Engineer: A methionine lies in the middle of this site on anaerobic dimethyl sulfoxide reductase chain B from Haemophilus influenzae, facing an 89-residue minibinder.

Target: MEQYGFYFDSERCTGCKTCELACKDYKDLGTEVNFRRIYEYTGGQWNQQADGCWHQNIFAYYMSISCNHCADPACTKVCPTGAMHKNADGFVIVNEEICIGCRYCHMACPYDAPQYDAQKGHMTKCDGCYSRVKSGQKPICVDACPLRALDFAPIDELRTKYGTQASIAPLPPTDITQPNLVVKPNKYARLSGDTSGFLGNPREV

Starting binder: GHGDDPDNEQSPEVERLFQMYFALIRVAMEMFLVAEEIEDPEQRRRDLQEAIEFFEKALAEAKKYAKARKNKQDVKQLKYILKRMRRQL

Predicted complex (target, then binder):
């Protein structure tokens, strides 16, 4: 079975949120539920040089992230009913009929991908636009990006084409869940675990 | 999907270790989620701390399982969850 994954180009992304909004509209998500989210990572400071002049090394870059349909998903391991599972096609899916809404999967996911739908009382999550992909289309977030910073394809093809980098700050280390993700780093990218920067938009993610 | 080391998966003792830590992790996660809803800040902090301490006990059991399975991946994931829980204090 061929495993699909996402490619994200942090050099192209401007943080416009078109992908996030397209996903929200296509999936008919409530105001409080977001599957794809934009993270802003920022840092740097003003420094006075020996000649008395000030310079700055302020930087910012963006990450568009949803569920990564991980090879070793923590969300499935903590699910008490089996509602959260990886299907035969390699997509991590919520069976909403047996989900009890406990939110353990959200606690366990390093990417915060599972979301609680308070109106329905169960968890929900990016499904990789499974029906679109099975019909030969791309996920709606990929099609919507005006800068073509996203792709979705067999993960081996993405790795062959773009390399194996799968995390830059603020993302977690890749060895936690083995995400099916390839990231082209921004030229200012910091490594996972960086403490020189911070999340610029904590209330939006 | 805990892997497929047949020597460790076939042992009733190894299965008991798994069931033990799994049950404890679920209880600790429930304690934590309930504590996050407490309005009184001092009571919330106390209850969050109790949940974290219970999770630490559950992690100790998970380490026994990981040693028996010769596989530390579950422990790595649990440690990451604990790190995130501690950030909420």
């Amino acid at each position: 079975m061929e495993q699909y994954g996402f490619y994200f180009d942090s050099e192209r992304c401007t943080g416009c949120k078109t992908c996030e909004l397209a996903c929200k509209d296509y999936k008919d998500l409530g105001t409080e539920v977001n599957f794809r989210r934009i993270y802003e990572y920022t840092g740097g400071q003003w420094n006075q040089q020996a000649d008395g002049c000030w310079h700055q090394n302020i930087f910012a870059y963006y990450m568009s992230i949803s569920c990564n349909h991980c090879a070793d998903p923590a969300c499935t391991k903590v699910c008490p009913t089996g509602a959260m599972h990886k299907n035969a096609d390699g997509f991590v899916i919520v069976n909403e009929e047996i989900c009890i809404g406990c939110r353990y999967c959200h606690m366990a996911c390093p990417y915060d991908a599972p979301q609680y739908d308070a109106q329905k009382g169960h968890m929900t999550k990016c499904d990789g636009c499974y029906s679109r992909v099975k019909s030969g289309q791309k996920p709606i977030c990929v099609d919507a990006c005006p800068l073509r910073a996203l792709d979705f394809a067999p993960i081996d093809e993405l790795r062959t084409k773009y390399g194996t980098q799968a995390s830059i700050a603020p993302l977690p280390p890749t060895d936690i869940t083995q995400p099916n993700l390839v990231v082209k780093p921004n030229k200012y990218a910091r490594l996972s675990g960086d403490t020189s920067g911070f999340l610029g938009n904590p209330r939006e993610v | 999907g805990h892997g497929d080391d047949p020597d460790n998966e076939q042992s009733p003792e190894v299965e008991r270790l798994f069931q033990m830590y799994f049950a404890l992790i679920r209880v600790a996660m429930e304690m934590f989620l309930v504590a996050e809803e407490i309005e009184d800040p001092e009571q919330r902090r106390r209850d969050l701390q109790e949940a974290i301490e219970f999770f630490e006990k559950a992690l100790a059991e998970a380490k026994k399982y990981a040693k028996a399975r010769k596989n530390k991946q579950d422990v790595k994931q649990l440690k990451y969850i604990l790190k995130r829980m501690r950030r909420q204090l």

How do the two meet?

Analyst: The binder's first and third helices both reach that residue, target Met107. Helix 1 also covers target Tyr104, while helix 3 extends to target Ile176. Every structure and outcome here is computed, and none comes from a binding measurement.

Engineer: With the start as our reference, what do F22D, E30M, E37W and Y80K do?

Analyst: That variant is predicted to bind far more weakly. In the reference, binder Phe22 rests on target Lys77, Glu30 hydrogen-bonds to target Tyr104, Glu37 pairs with target Arg103, and Tyr80 covers target Pro110, Pro172 and Ile176. The variant cannot be placed reliably, and no single change can be blamed.

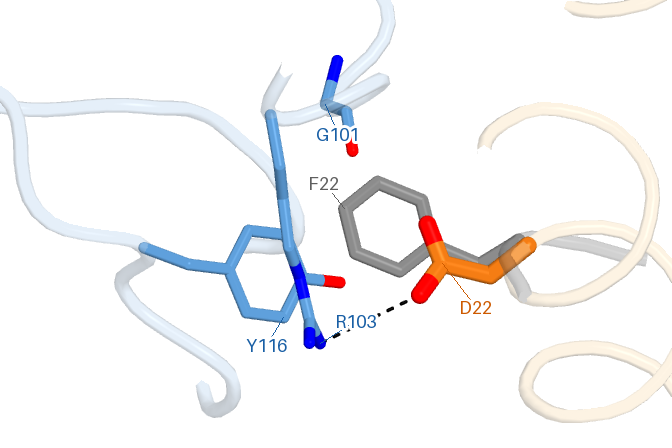
F22D near target Gly101, Arg103 and Tyr116, with the old binder overlaid on the new pose, the old side chain gray, the new one orange and target residues blue. In every panel, a dashed line is a polar contact in that particular model; the description keeps to bonds found in a majority of the models.

Engineer: What about L78Q, in helix 3?

Analyst: It is predicted to bind more weakly. Binder Leu78 has no lasting target contact, and glutamine only grazes target Val78. Some contacts appear elsewhere, but binder Asp74 loses its salt bridge to target Lys77. The leucine may help position the helix.

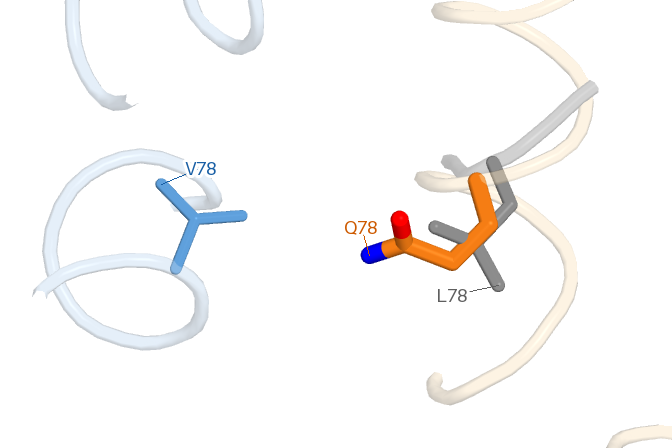
L78Q beside target Val78.

Engineer: And G3D, in the N-terminal loop?

Analyst: This variant is predicted to bind more tightly and becomes the reference. Neither glycine nor aspartate holds a target contact, and binder Gln73 loses a hydrogen bond to target Asp72, so the contacts don't explain the gain.

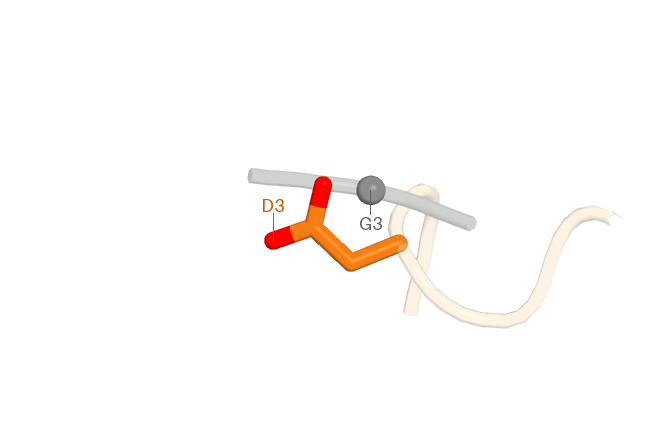
G3D, with no target residue close enough to draw.

Engineer: How do R26L, E30H, R69K and I81L fare together?

Analyst: The variant is predicted to bind slightly more tightly, and all four carry forward. Binder Leu26 stays on target Tyr104 but gives up arginine's contacts with target Pro80 and the backbone of Val78 and Cys79. Binder His30 lies against that tyrosine without glutamate's hydrogen bond. Binder Leu81 reaches target Met107 as well as Ala108, while position 69 stays out of contact. Extra nonpolar packing may help, but no change is isolated.

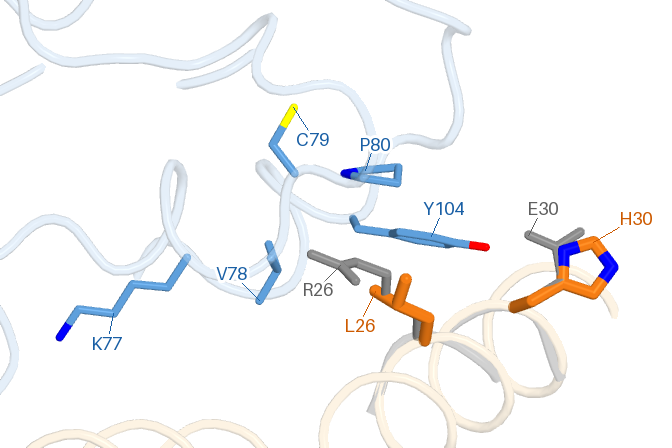
R26L and E30H with target Lys77, Val78, Cys79, Pro80 and Tyr104.

Engineer: What does Q88K do?

Analyst: Predicted binding is about the same, so the reference stays. At this end of helix 3, neither side chain steadily engages the target.

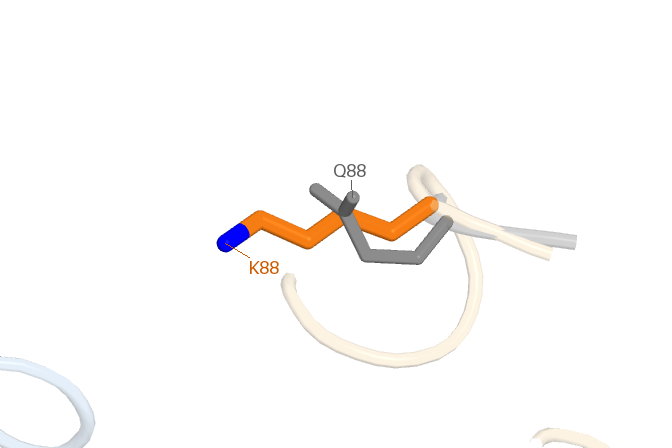
Q88K, with no target residue within drawing range.

Engineer: And the loop changes E9V and K67G?

Analyst: With both, the binder is predicted to bind slightly more tightly, making this the reference. Neither position contacts the target, but binder Phe22 regains target Lys77, Leu26 reaches target Val78, and Arg84 settles against target Pro110. The loops may subtly influence how the helices sit.

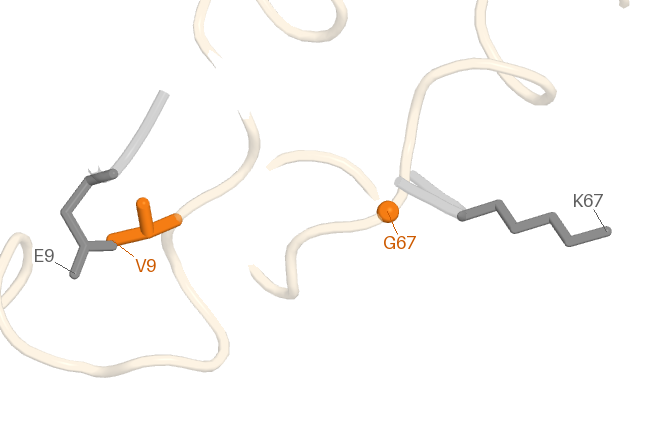
E9V and K67G, with the old binder overlaid on the new pose and no target residue nearby.

Engineer: What happens with M29L, H30Y, Q77W and M85V?

Analyst: This combination is predicted to bind far more weakly. Binder Gln77 hydrogen-bonds to target Asp72, Lys77 and the Ile176 backbone. Tryptophan trades that network for wider packing and a bond to the backbone of target Ala108. Binder Leu29 and Val85 both lose target Met107, while Tyr30 keeps target Tyr104. Either the lost network or the uncovered methionine could be costly.

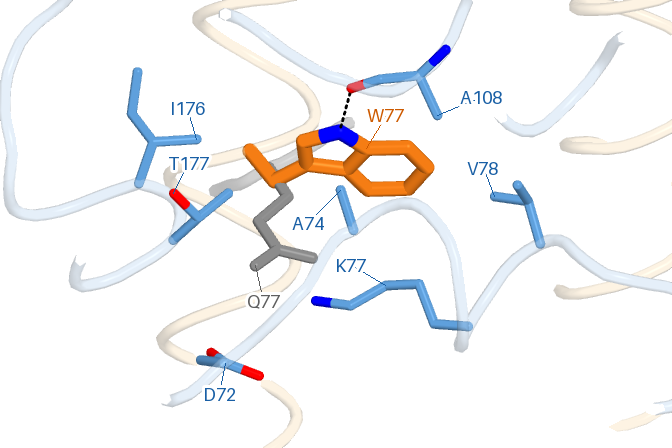
Q77W among target Asp72, Ala74, Lys77, Val78, Ala108 and Ile176.

Engineer: How about S11P?

Analyst: It is predicted to bind about as tightly as the reference and isn't kept. Proline restricts the backbone, but neither residue in this binder loop has a steady target contact.

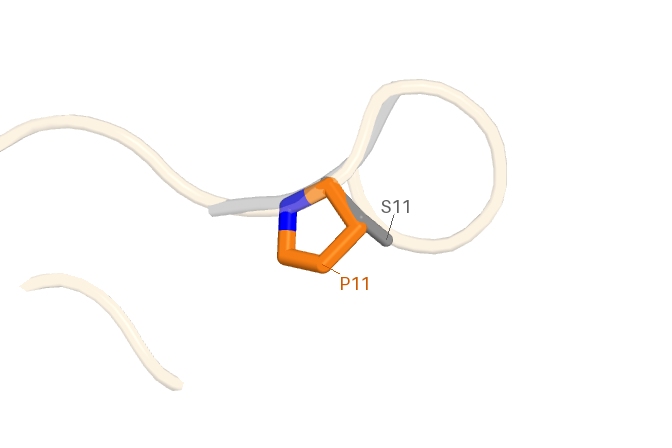
S11P, with no target residue near enough to show.

Engineer: And E42D with D74I?

Analyst: Predicted binding hardly moves, and the reference stands. Binder position 42, in helix 2, is off the interface. Binder Ile74 still leans on target Lys77 but cannot form aspartate's salt bridge, and a few neighboring contacts drop away. That charge pair appears dispensable here.

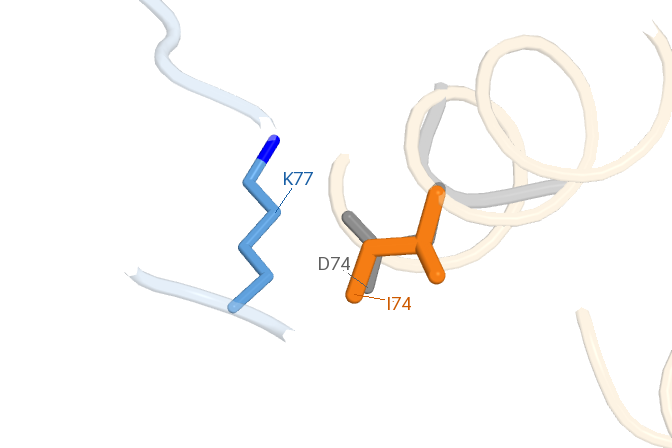
D74I beside target Lys77.

Engineer: What comes of M29Y, F32W, D74S and L81W?

Analyst: The variant is predicted to bind far more weakly. Binder Tyr29 loses target Val78, Trp32 leaves target Met107, and the unchanged Leu33 slips off target Arg103 and Met107. Binder Trp81 adds target Val78, and Ser74 hydrogen-bonds to target Lys77 in place of the salt bridge. Larger rings may crowd the central patch and displace helix 1.

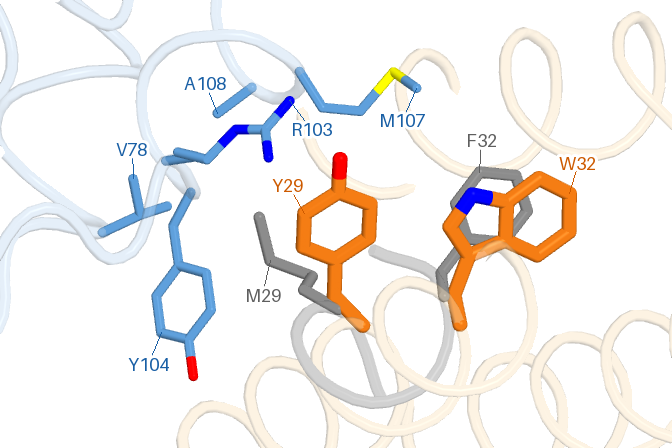
M29Y and F32W with target Val78, Arg103, Tyr104, Met107 and Ala108.

Engineer: What does H30E, restoring the starting residue, do?

Analyst: It leaves predicted binding essentially unchanged, so histidine stays. Both side chains touch target Tyr104, and glutamate restores the hydrogen bond. That bond seems to bring little net benefit, perhaps because water already satisfies these polar groups in the separate proteins.

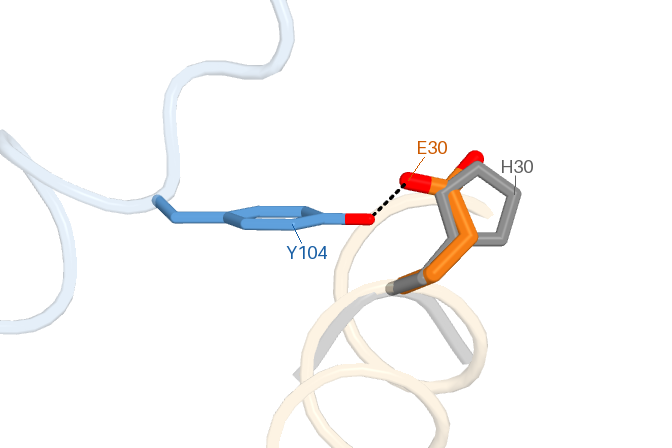
H30E beside target Tyr104.

Engineer: And L26W with F32E?

Analyst: That pair is predicted to bind far more weakly. Binder Trp26 gains contact with target Pro80 and hydrogen bonds to target Tyr104 and the Val78 backbone. Binder Glu32 still meets target Met107, but sets a charge against a nonpolar side chain. Binder Met29 also loses target Val78, and Glu37 loses its salt bridge to target Arg103. The charge, the bulk or both may be responsible.

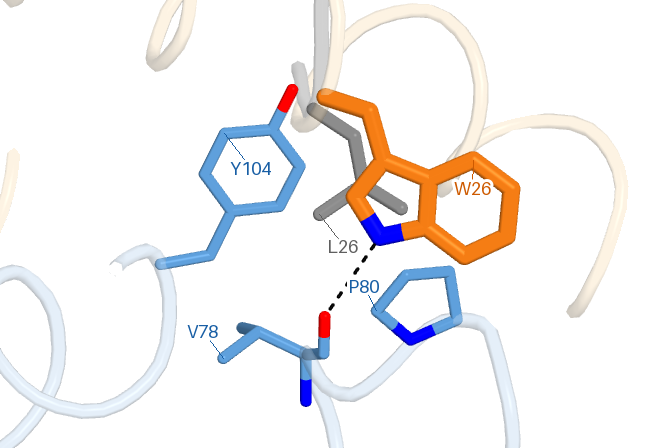
L26W with target Val78, Pro80 and Tyr104.

Engineer: What about F22M and Y80V?

Analyst: The binder is predicted to bind more weakly. Its Met22 drops phenylalanine's contacts with target Lys77 and Val78. Its Val80 keeps target Ile176 but no longer reaches Pro110, Pro172 or Pro173. Aromatic rings stack well against prolines, which may explain part of the loss, though the two changes aren't separated.

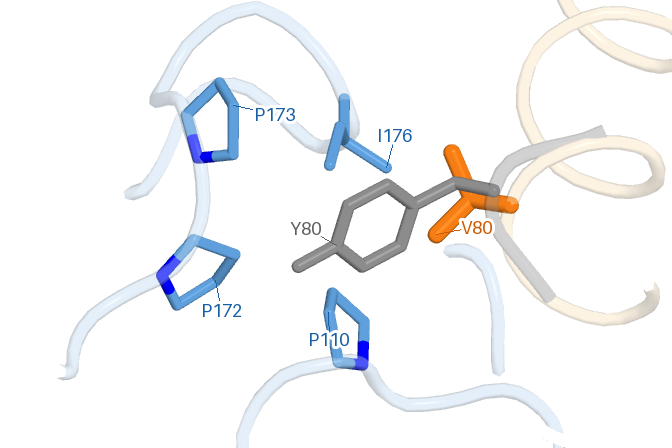
Y80V with target Pro110, Pro172, Pro173 and Ile176.

Engineer: How does a variant with M29V, H30W, L33K and K76N do?

Analyst: It is predicted to bind far more weakly. Binder Val29 and Lys33 keep only target Met107, and Trp30 merely brushes target Tyr104. Binder Asn76 swaps a salt bridge with target Asp175 for a backbone hydrogen bond, and Glu37 loses target Arg103. Shortening one nonpolar side chain and charging another plausibly loosens helix 1.

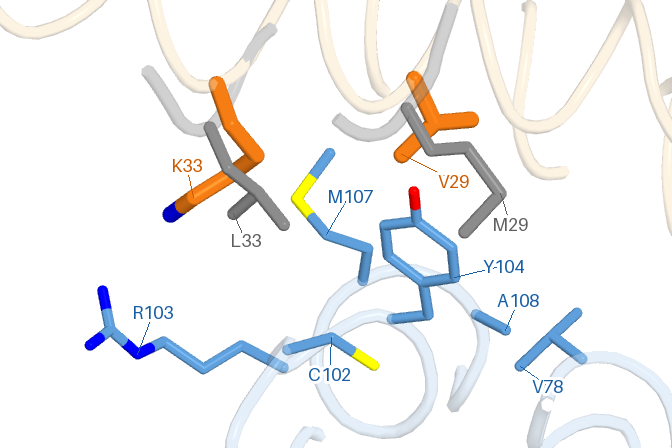
M29V and L33K with target Val78, Arg103, Tyr104 and Met107.

Engineer: And L33W, K76Y, Y80F and R84L?

Analyst: This variant is also predicted to bind far more weakly. In the reference, binder Lys76 and Arg84 pair with target Asp175 and Asp112, which uncharged replacements cannot do. Binder Leu33 spans target Arg103, Tyr104 and Met107, where tryptophan may not fit, and Phe80 lacks the hydroxyl of the ring covering the target's prolines. No dependable bound arrangement emerges, so the cause stays uncertain.

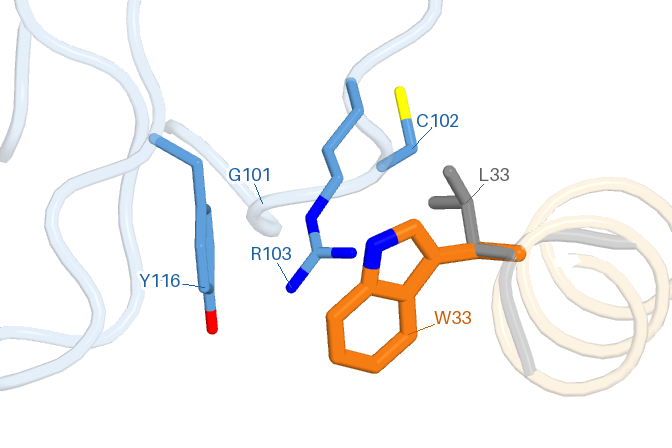
L33W near target Gly101, Cys102, Arg103 and Tyr116, with the old binder overlaid on the new pose.

Engineer: Which design comes out best overall?

Analyst: The reference carrying G3D, E9V, R26L, E30H, K67G, R69K and I81L. It is predicted to bind far more tightly than the start, with a confidently modelled interface.

Final binder: GHDDDPDNVQSPEVERLFQMYFALILVAMHMFLVAEEIEDPEQRRRDLQEAIEFFEKALAEAKKYAGAKKNKQDVKQLKYLLKRMRRQL

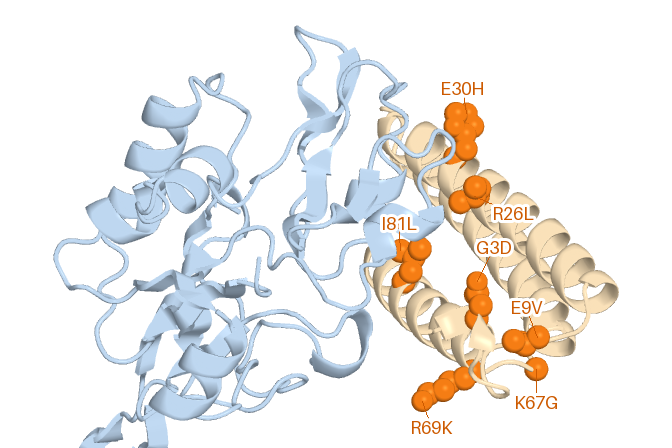
The final complex, with the target pale blue, the binder pale orange and side chains that differ from the start as orange spheres.

Engineer: So what does this target want from a binder?

Analyst: The predictions favor nonpolar cover over target Val78, Tyr104 and Met107, supplied by binder Leu26, Met29, Phe32, Leu33, Leu81 and Met85. They also favor aromatic rings on either side, with binder Phe22 against target Lys77 and Val78, and binder Tyr80 on the target's prolines.

Around that patch, the best design keeps the hydrogen bonds of binder Gln73 and Gln77, and salt bridges from binder Glu37, Lys76 and Arg84 to target Arg103, Asp175 and Asp112, respectively. Binder positions 30 and 74 allow some variation. Residues outside the interface count too, with aspartate favored over glycine at binder position 3 and leucine over glutamine at 78.

The predictions disfavor variants that put bulkier rings, shorter side chains or new charges into the central patch. Those changes come in groups, so the warning is firmer for the patch as a whole than for any one position.